# Design review: a minibinder for a MoaD/ThiS family protein

Target, a MoaD/ThiS family protein from Nitrospirota: MVTVLVLGNTLRDAVGESQIEVDLAAPTTVKKLIEANPDQLGGLLRFIVSREALITVNKKIGTEDSPVKDGDTVKFAHQSRTSYDGTRDIPI

Starting design, a 72-residue minibinder: SNYYALAKEQVEGMSRKEVIDKLEYYASFSKEWLEIYEEIKKNGLSSISIEELKEILAKILAELLAKIESQQ

Structure prediction before any mutation:
């Protein structure tokens, strides 16, 4: 079983649940886990593609390509992205 | 909290290319870090050691870890 935790109202509205247990027969990736379980996890896909989801696997920051194995915990949180304003000089 | 230590462990084995790819990806999740990273890029990444780039990435990842782990 892989435990999927969906954090925040935006992602929970897209999925309908806050915690999902998923059977896993062989090691996979975060994206493939979602695609193999469209009824339970498919609502997350657009946020992954738009890069508006922060992903962790076992408390490590990950991406859609991060490996997932049996017993892992995967978290998704909605995170807004920002754009750079190059008109300001910033001392470093 | 051990988020900085976890992030440092996570970045330790990365190549320079991987560190830069991850900086491009994760800096945009934080307005302050995006501004810092874009200014560093203007001055030339080749002048920055891999150790300094890893330090910046570890700080970004630690901040993101703290944010997600604080959510319920």
């Amino acid at each position: 079983m892989v435990t999927v935790l969906v954090l925040g109202n935006t992602l929970r509205d897209a999925v309908g649940e806050s915690q999902i247990e998923v059977d896993l027969a062989a090691p996979t990736t975060v994206k493939k886990l979602i695609e193999a379980n469209p009824d339970q996890l498919g609502g997350l896909l657009r946020f992954i593609v738009s890069r508006e989801a922060l992903i962790t696997v076992n408390k490590k920051i990950g991406t859609e390509d991060s490996p997932v194995k049996d017993g892992d915990t995967v978290k998704f949180a909605h995170q807004s992205r920002t754009s750079y304003d190059g008109t300001r000089d910033i001392p470093i | 909290s051990n988020y900085y230590a976890l992030a440092k462990e996570q970045v330790e084995g990365m190549s320079r290319k991987e560190v830069i790819d991850k900086l491009e990806y994760y800096a945009s999740f934080s307005k302050e870090w995006l501004e810092i990273y874009e200014e560093i890029k203007k001055n030339g990444l080749s002048s920055i050691s891999i150790e300094e780039l890893k330090e910046i990435l570890a700080k970004i990842l630690a901040e993101l870890l703290a944010k997600i782990e604080s959510q319920q």

The site combined target strand residues, including L7, L54, T56, K75 and A77, with loops around I61 and from Q79 to Y84. The binder's fourth helix lay across the strands and target I61, while Q10 reached the I61 backbone from its first helix. Its second helix met both loops, and its third rested against target T82 and Y84.

All structures and binding outcomes here were computed, not measured. Each mutant was made from the working design, meaning the best binder so far, and compared with it.

## 1. E38D

Introducing E38D into the starting design left its predicted grip on the target unchanged. Binder E38, in the third helix, had rested against target Y84. The shorter aspartate kept the charge but only grazed target Y84 and R88, suggesting that the original contact contributed little. The change was not kept.

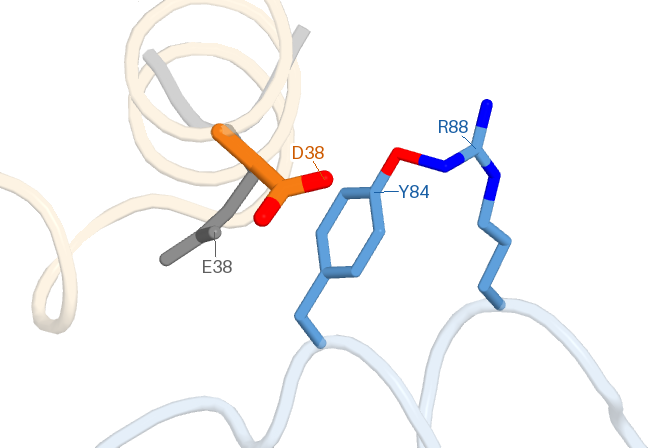
E38D, with the old side chain in gray, the new one in orange, and target Y84 and R88 in blue. Throughout, dashed lines are the polar contacts of just the one model drawn; the discussion ignores those that don't recur across predictions.

## 2. E39R

The E39R form of the binder was predicted to hold the target about as tightly as the working design. Neither glutamate nor arginine made a lasting target contact from this third-helix position, which probably explains why reversing the charge mattered so little. E39 stayed.

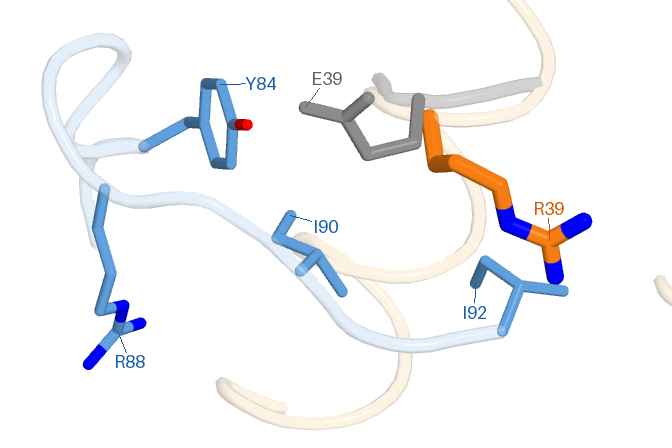
E39R, shown with target Y84, R88, I90 and I92.

## 3. Q10Y

Modeling suggested that Q10Y greatly loosened binding. Binder Q10 had hydrogen-bonded to the backbone of target I61, whereas the tyrosine mutant could not be placed reliably on the target. A bulky, rigid ring may have been unable to stand in for the flexible amide, though no dependable structure supported that reading. The change was dropped.

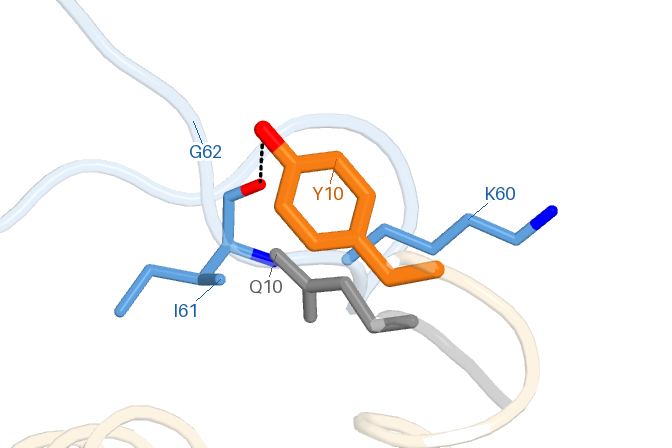
Q10Y, shown with target K60, I61 and G62.

## 4. Q10G

Putting Q10G into the working design sharply weakened its predicted grip. Glycine lost the hydrogen bond to target I61 and offered no stable replacement. Elsewhere, binder S28 lost its hydrogen bond to target R81, and binder L34 and E38 lost their packing against target T82 and Y84, respectively. The glutamine may have helped seat the whole binder, and glycine may also have destabilized the first helix. Q10 was retained.

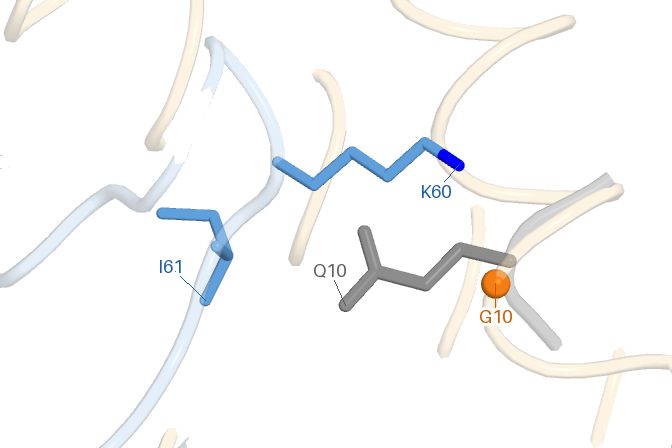
Q10G, shown with target K60 and I61.

## 5. L61R

The L61R mutant was predicted to grip far less tightly. Binder L61, in the fourth helix, had made hydrophobic contact with target I61; with arginine, no trustworthy arrangement of the complex emerged. A long, positively charged side chain was probably a poor partner for an isoleucine next to target K60. Leucine stayed.

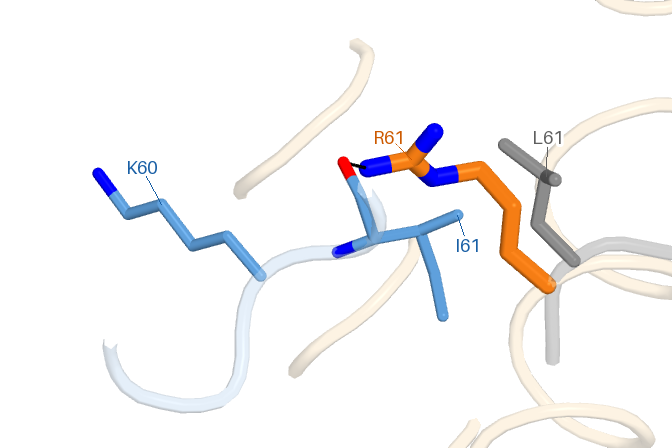
Binder change L61R, shown with target K60 and I61.

## 6. S28P

The modeled complex indicated that S28P tightened binding by a large margin. Binder S28, in the second helix, had hydrogen-bonded to target R81 and shared a backbone-to-backbone hydrogen bond with target T82. Proline preserved the T82 bond and lay against R81 instead of hydrogen-bonding to it.

Proline restricts its own backbone, so it may have held this segment in a shape suited to the target loop while offering a nonpolar surface to the arginine. S28P entered the working design.

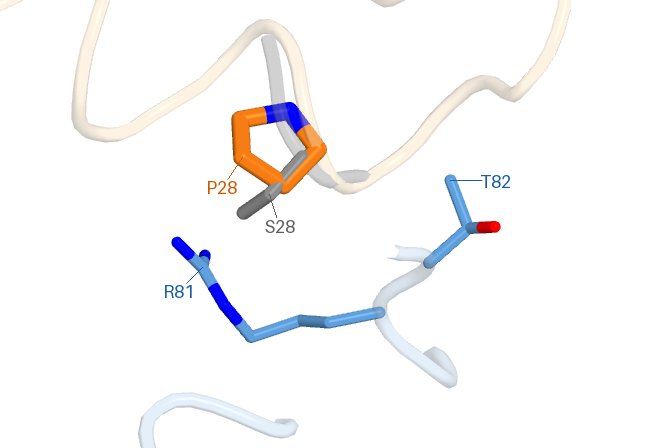
S28P, shown with target R81 and T82.

## 7. Y25L

Adding Y25L to the new working design loosened its predicted grip. Binder Y25, in the second helix, had leaned against target R51 and T63 and hydrogen-bonded to target E64. Leucine lost these contacts, leaving only the bond from its backbone to target R81. Both the broad ring and its hydroxyl may have mattered, but this mutant could not separate them. Y25 was retained.

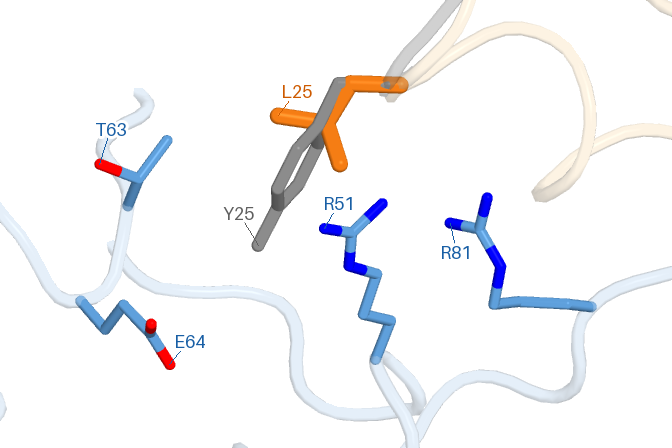
Y25L, shown with target R51, T63, E64 and R81.

## 8. E38S

With E38S, the binder was expected to grip about as tightly as before. The small serine gave up the contact with target Y84, while binder Q10 gained one with target K60. Together with the aspartate result, this suggested that position 38 did not need to reach Y84. The change was not adopted.

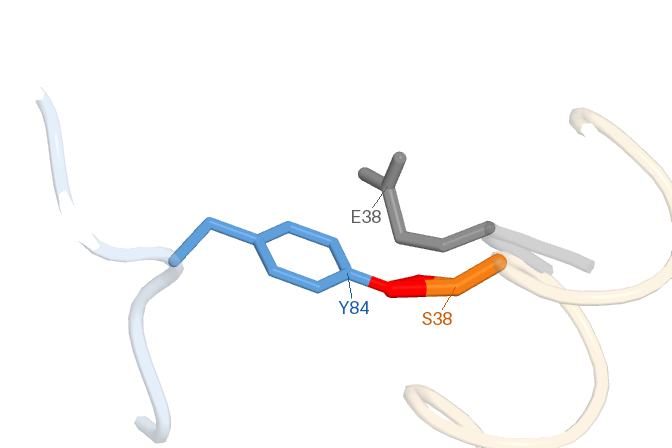
E38S, shown with target Y84.

## 9. E35N

The model suggested that E35N made no appreciable difference to binding. Binder E35, in the third helix, had no consistent target partner, and the neutral asparagine merely brushed target Y84 and R88. Such glancing contact apparently added little, and E35 stayed.

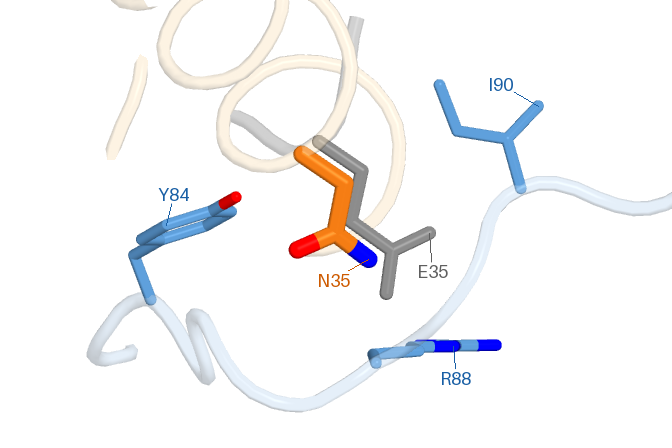
E35N, shown with target Y84, R88 and I90.

## 10. K67A

Making the K67A change weakened the working design's computed grip. Binder K67, in the fourth helix, had lain against target Q79, whereas alanine made no sustained contact. Lysine carries a long hydrocarbon stem beneath its charge, and losing that surface was a plausible cause. The change was discarded.

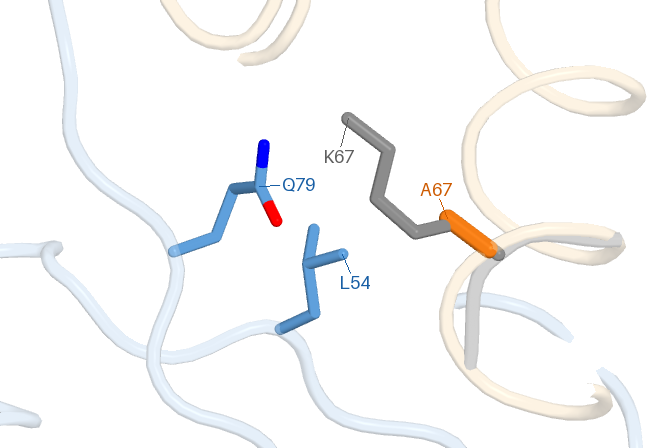
K67A, shown with target L54 and Q79.

## 11. L65V

The L65V form was predicted to hold the target much less tightly. Valine, like leucine, contacted target I61 from the fourth helix, so the differences appeared farther away. Binder Y25 lost its packing with target T63 and its hydrogen bond to E64, and binder F29 lost a backbone hydrogen bond to target Q79. Binder Y26 gained contact with target L54.

Valine is shorter and less suited to helices, and may have shifted how the binder sat, disturbing the second helix's contacts. L65 was retained.

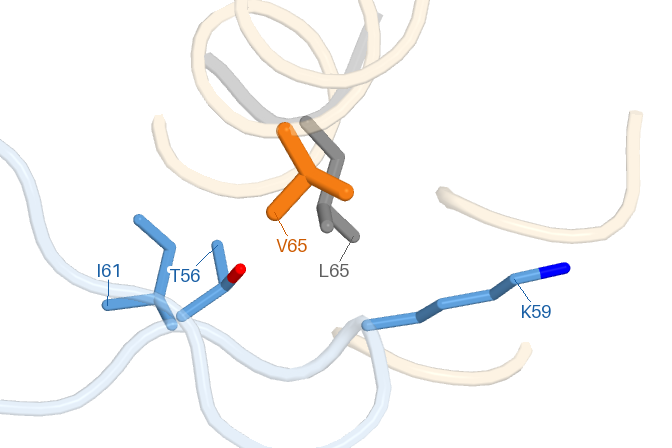
L65V, shown with target T56, K59 and I61.

## 12. Y26H

The modeled complex suggested that Y26H tightened binding. Binder Y26, in the second helix, had pressed against target I61 and hydrogen-bonded to the backbone of G62. Histidine only skimmed target I61, G62 and T63, and binder K67 lost its contact with target Q79.

These losses did not explain the improvement, although a smaller ring might have eased crowding beside the loop. Y26H joined S28P in the working design.

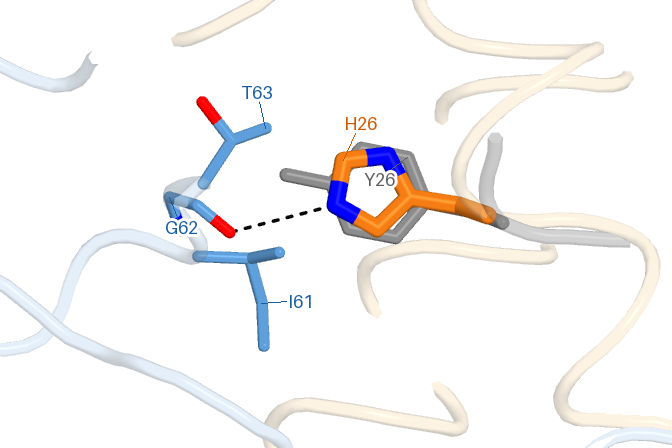
Y26H, shown with target I61, G62 and T63.

## 13. F29L

Grafting F29L onto this working design loosened its predicted hold. From the second helix, binder F29 had spanned target R51, A53, L54, Q79 and R81. Leucine reached only Q79, and binder Y25 also lost its packing against target E64. Hydrophobicity alone seemed insufficient where the wide aromatic ring had bridged strand and loops. F29 stayed.

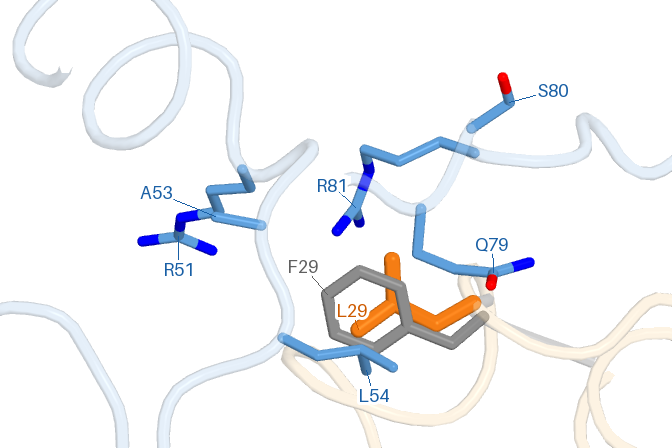
F29L, shown with target R51, A53, L54, Q79, S80 and R81.

## 14. E38M

The E38M mutant was computed to grip about as tightly as the working design. Methionine kept the contact with target Y84 and added target I90, while binder K31 settled against target T82. However, binder K42 lost both its hydrogen bond and its packing with Y84. Gains and losses may have canceled, or this region may simply have contributed little, as the aspartate and serine mutants suggested. E38 stayed.

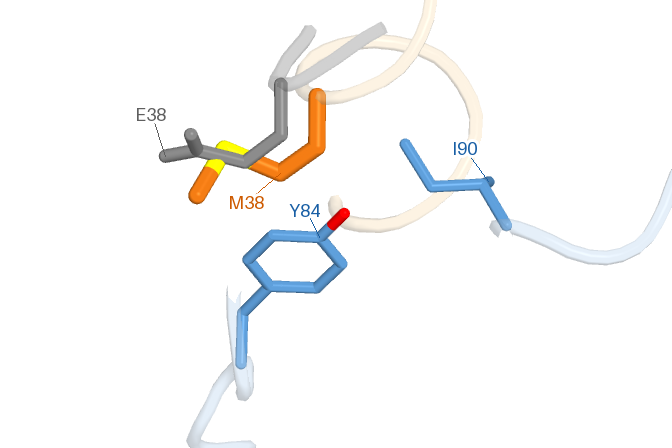
E38M, shown with target Y84 and I90.

## 15. E35R

Modeling indicated that E35R left binding essentially unchanged. Binder E35 made only faint contact with target Y84 in this working design, and the longer arginine came to rest against that residue. Arginine often pairs well with aromatic rings, but the contact was apparently too peripheral to help. The change was not carried forward.

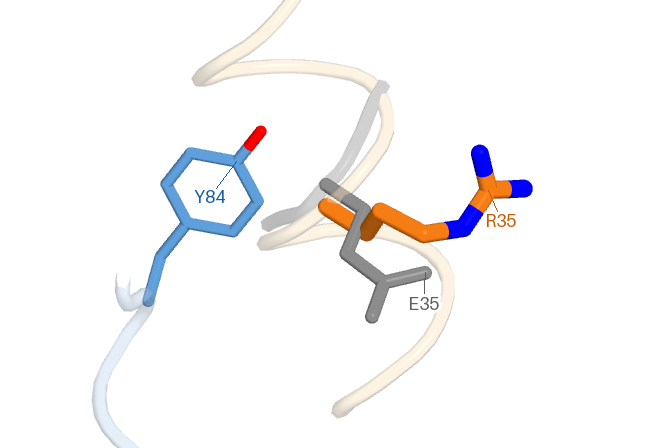
E35R, shown with target Y84.

## 16. K67I

Placing K67I in the working design left its predicted grip about the same. Binder K67 by then lay against target L54, and isoleucine did likewise. Set beside the weaker alanine mutant, this suggested that nonpolar bulk mattered more than charge, although alanine had been tried before Y26H was adopted. K67 was retained.

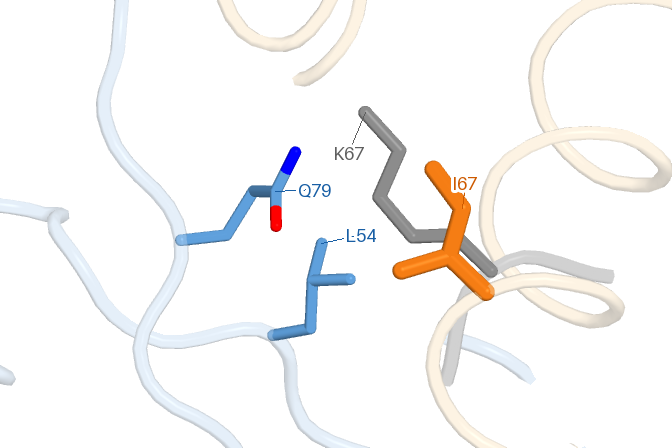
K67I, shown with target L54 and Q79.

## 17. K31R

The K31R form was predicted to bind about as tightly as the working design. Both lysine and arginine made only marginal contact with target T82 from the third helix, so the swap preserved the charge and the loose association. Binder K67 regained contact with target Q79 without evident benefit. The change was not kept.

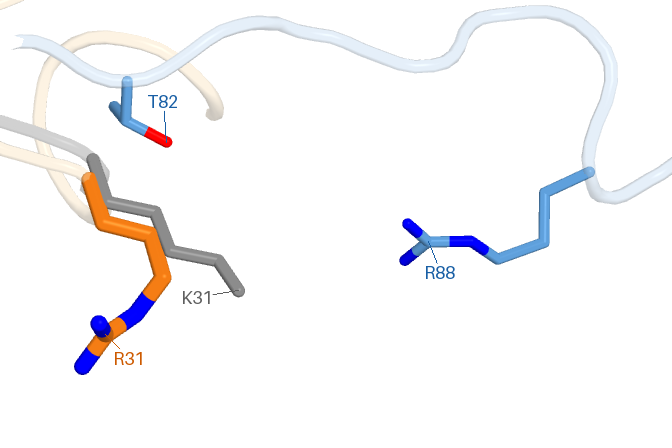
K31R, shown with target T82 and R88.

## The resulting design

The best design carried S28P+Y26H and was predicted to bind far more tightly than the starting design, with a confidently modeled interface.

Final sequence: SNYYALAKEQVEGMSRKEVIDKLEYHAPFSKEWLEIYEEIKKNGLSSISIEELKEILAKILAELLAKIESQQ

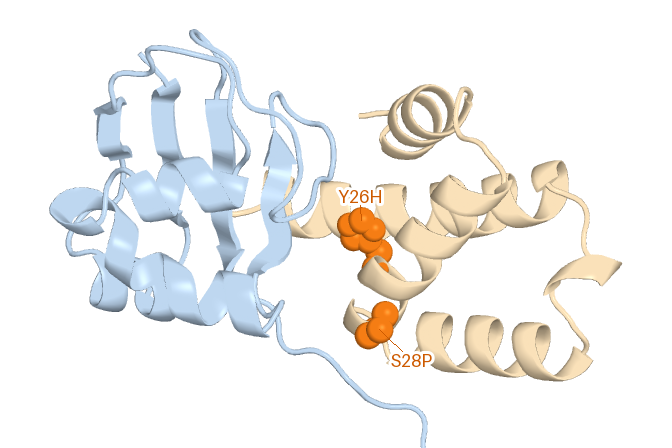
The final complex, with the target in pale blue, the binder in pale orange, and the side chains changed by S28P+Y26H as orange spheres.

## What this target wants from a binder

Around target I61, the predictions favored binder Q10 for its hydrogen bond to the target backbone, and leucines at binder positions 61 and 65 for hydrophobic packing. Binder position 67 appeared to need a sizable side chain, with lysine and isoleucine serving similarly. Binder L64 and I68 covered the neighboring strand surface, and binder E69 formed a salt bridge with target K75, but these positions were never varied.

On the binder's second helix, the predictions favored tyrosine at 25 against target R51, T63 and E64, and phenylalanine at 29 bridging target L54 and the R81 loop. Proline at binder position 28, beside target R81 and T82, gave the largest predicted gain. Histidine was preferred to tyrosine at binder position 26 despite lighter contact.

The changes tried at binder positions 31, 35, 38 and 39 made little predicted difference, even when they added contacts near target Y84. The predictions argued against tyrosine or glycine at binder position 10, arginine at 61, valine at 65, alanine at 67, and leucine in place of the aromatic rings at 25 and 29.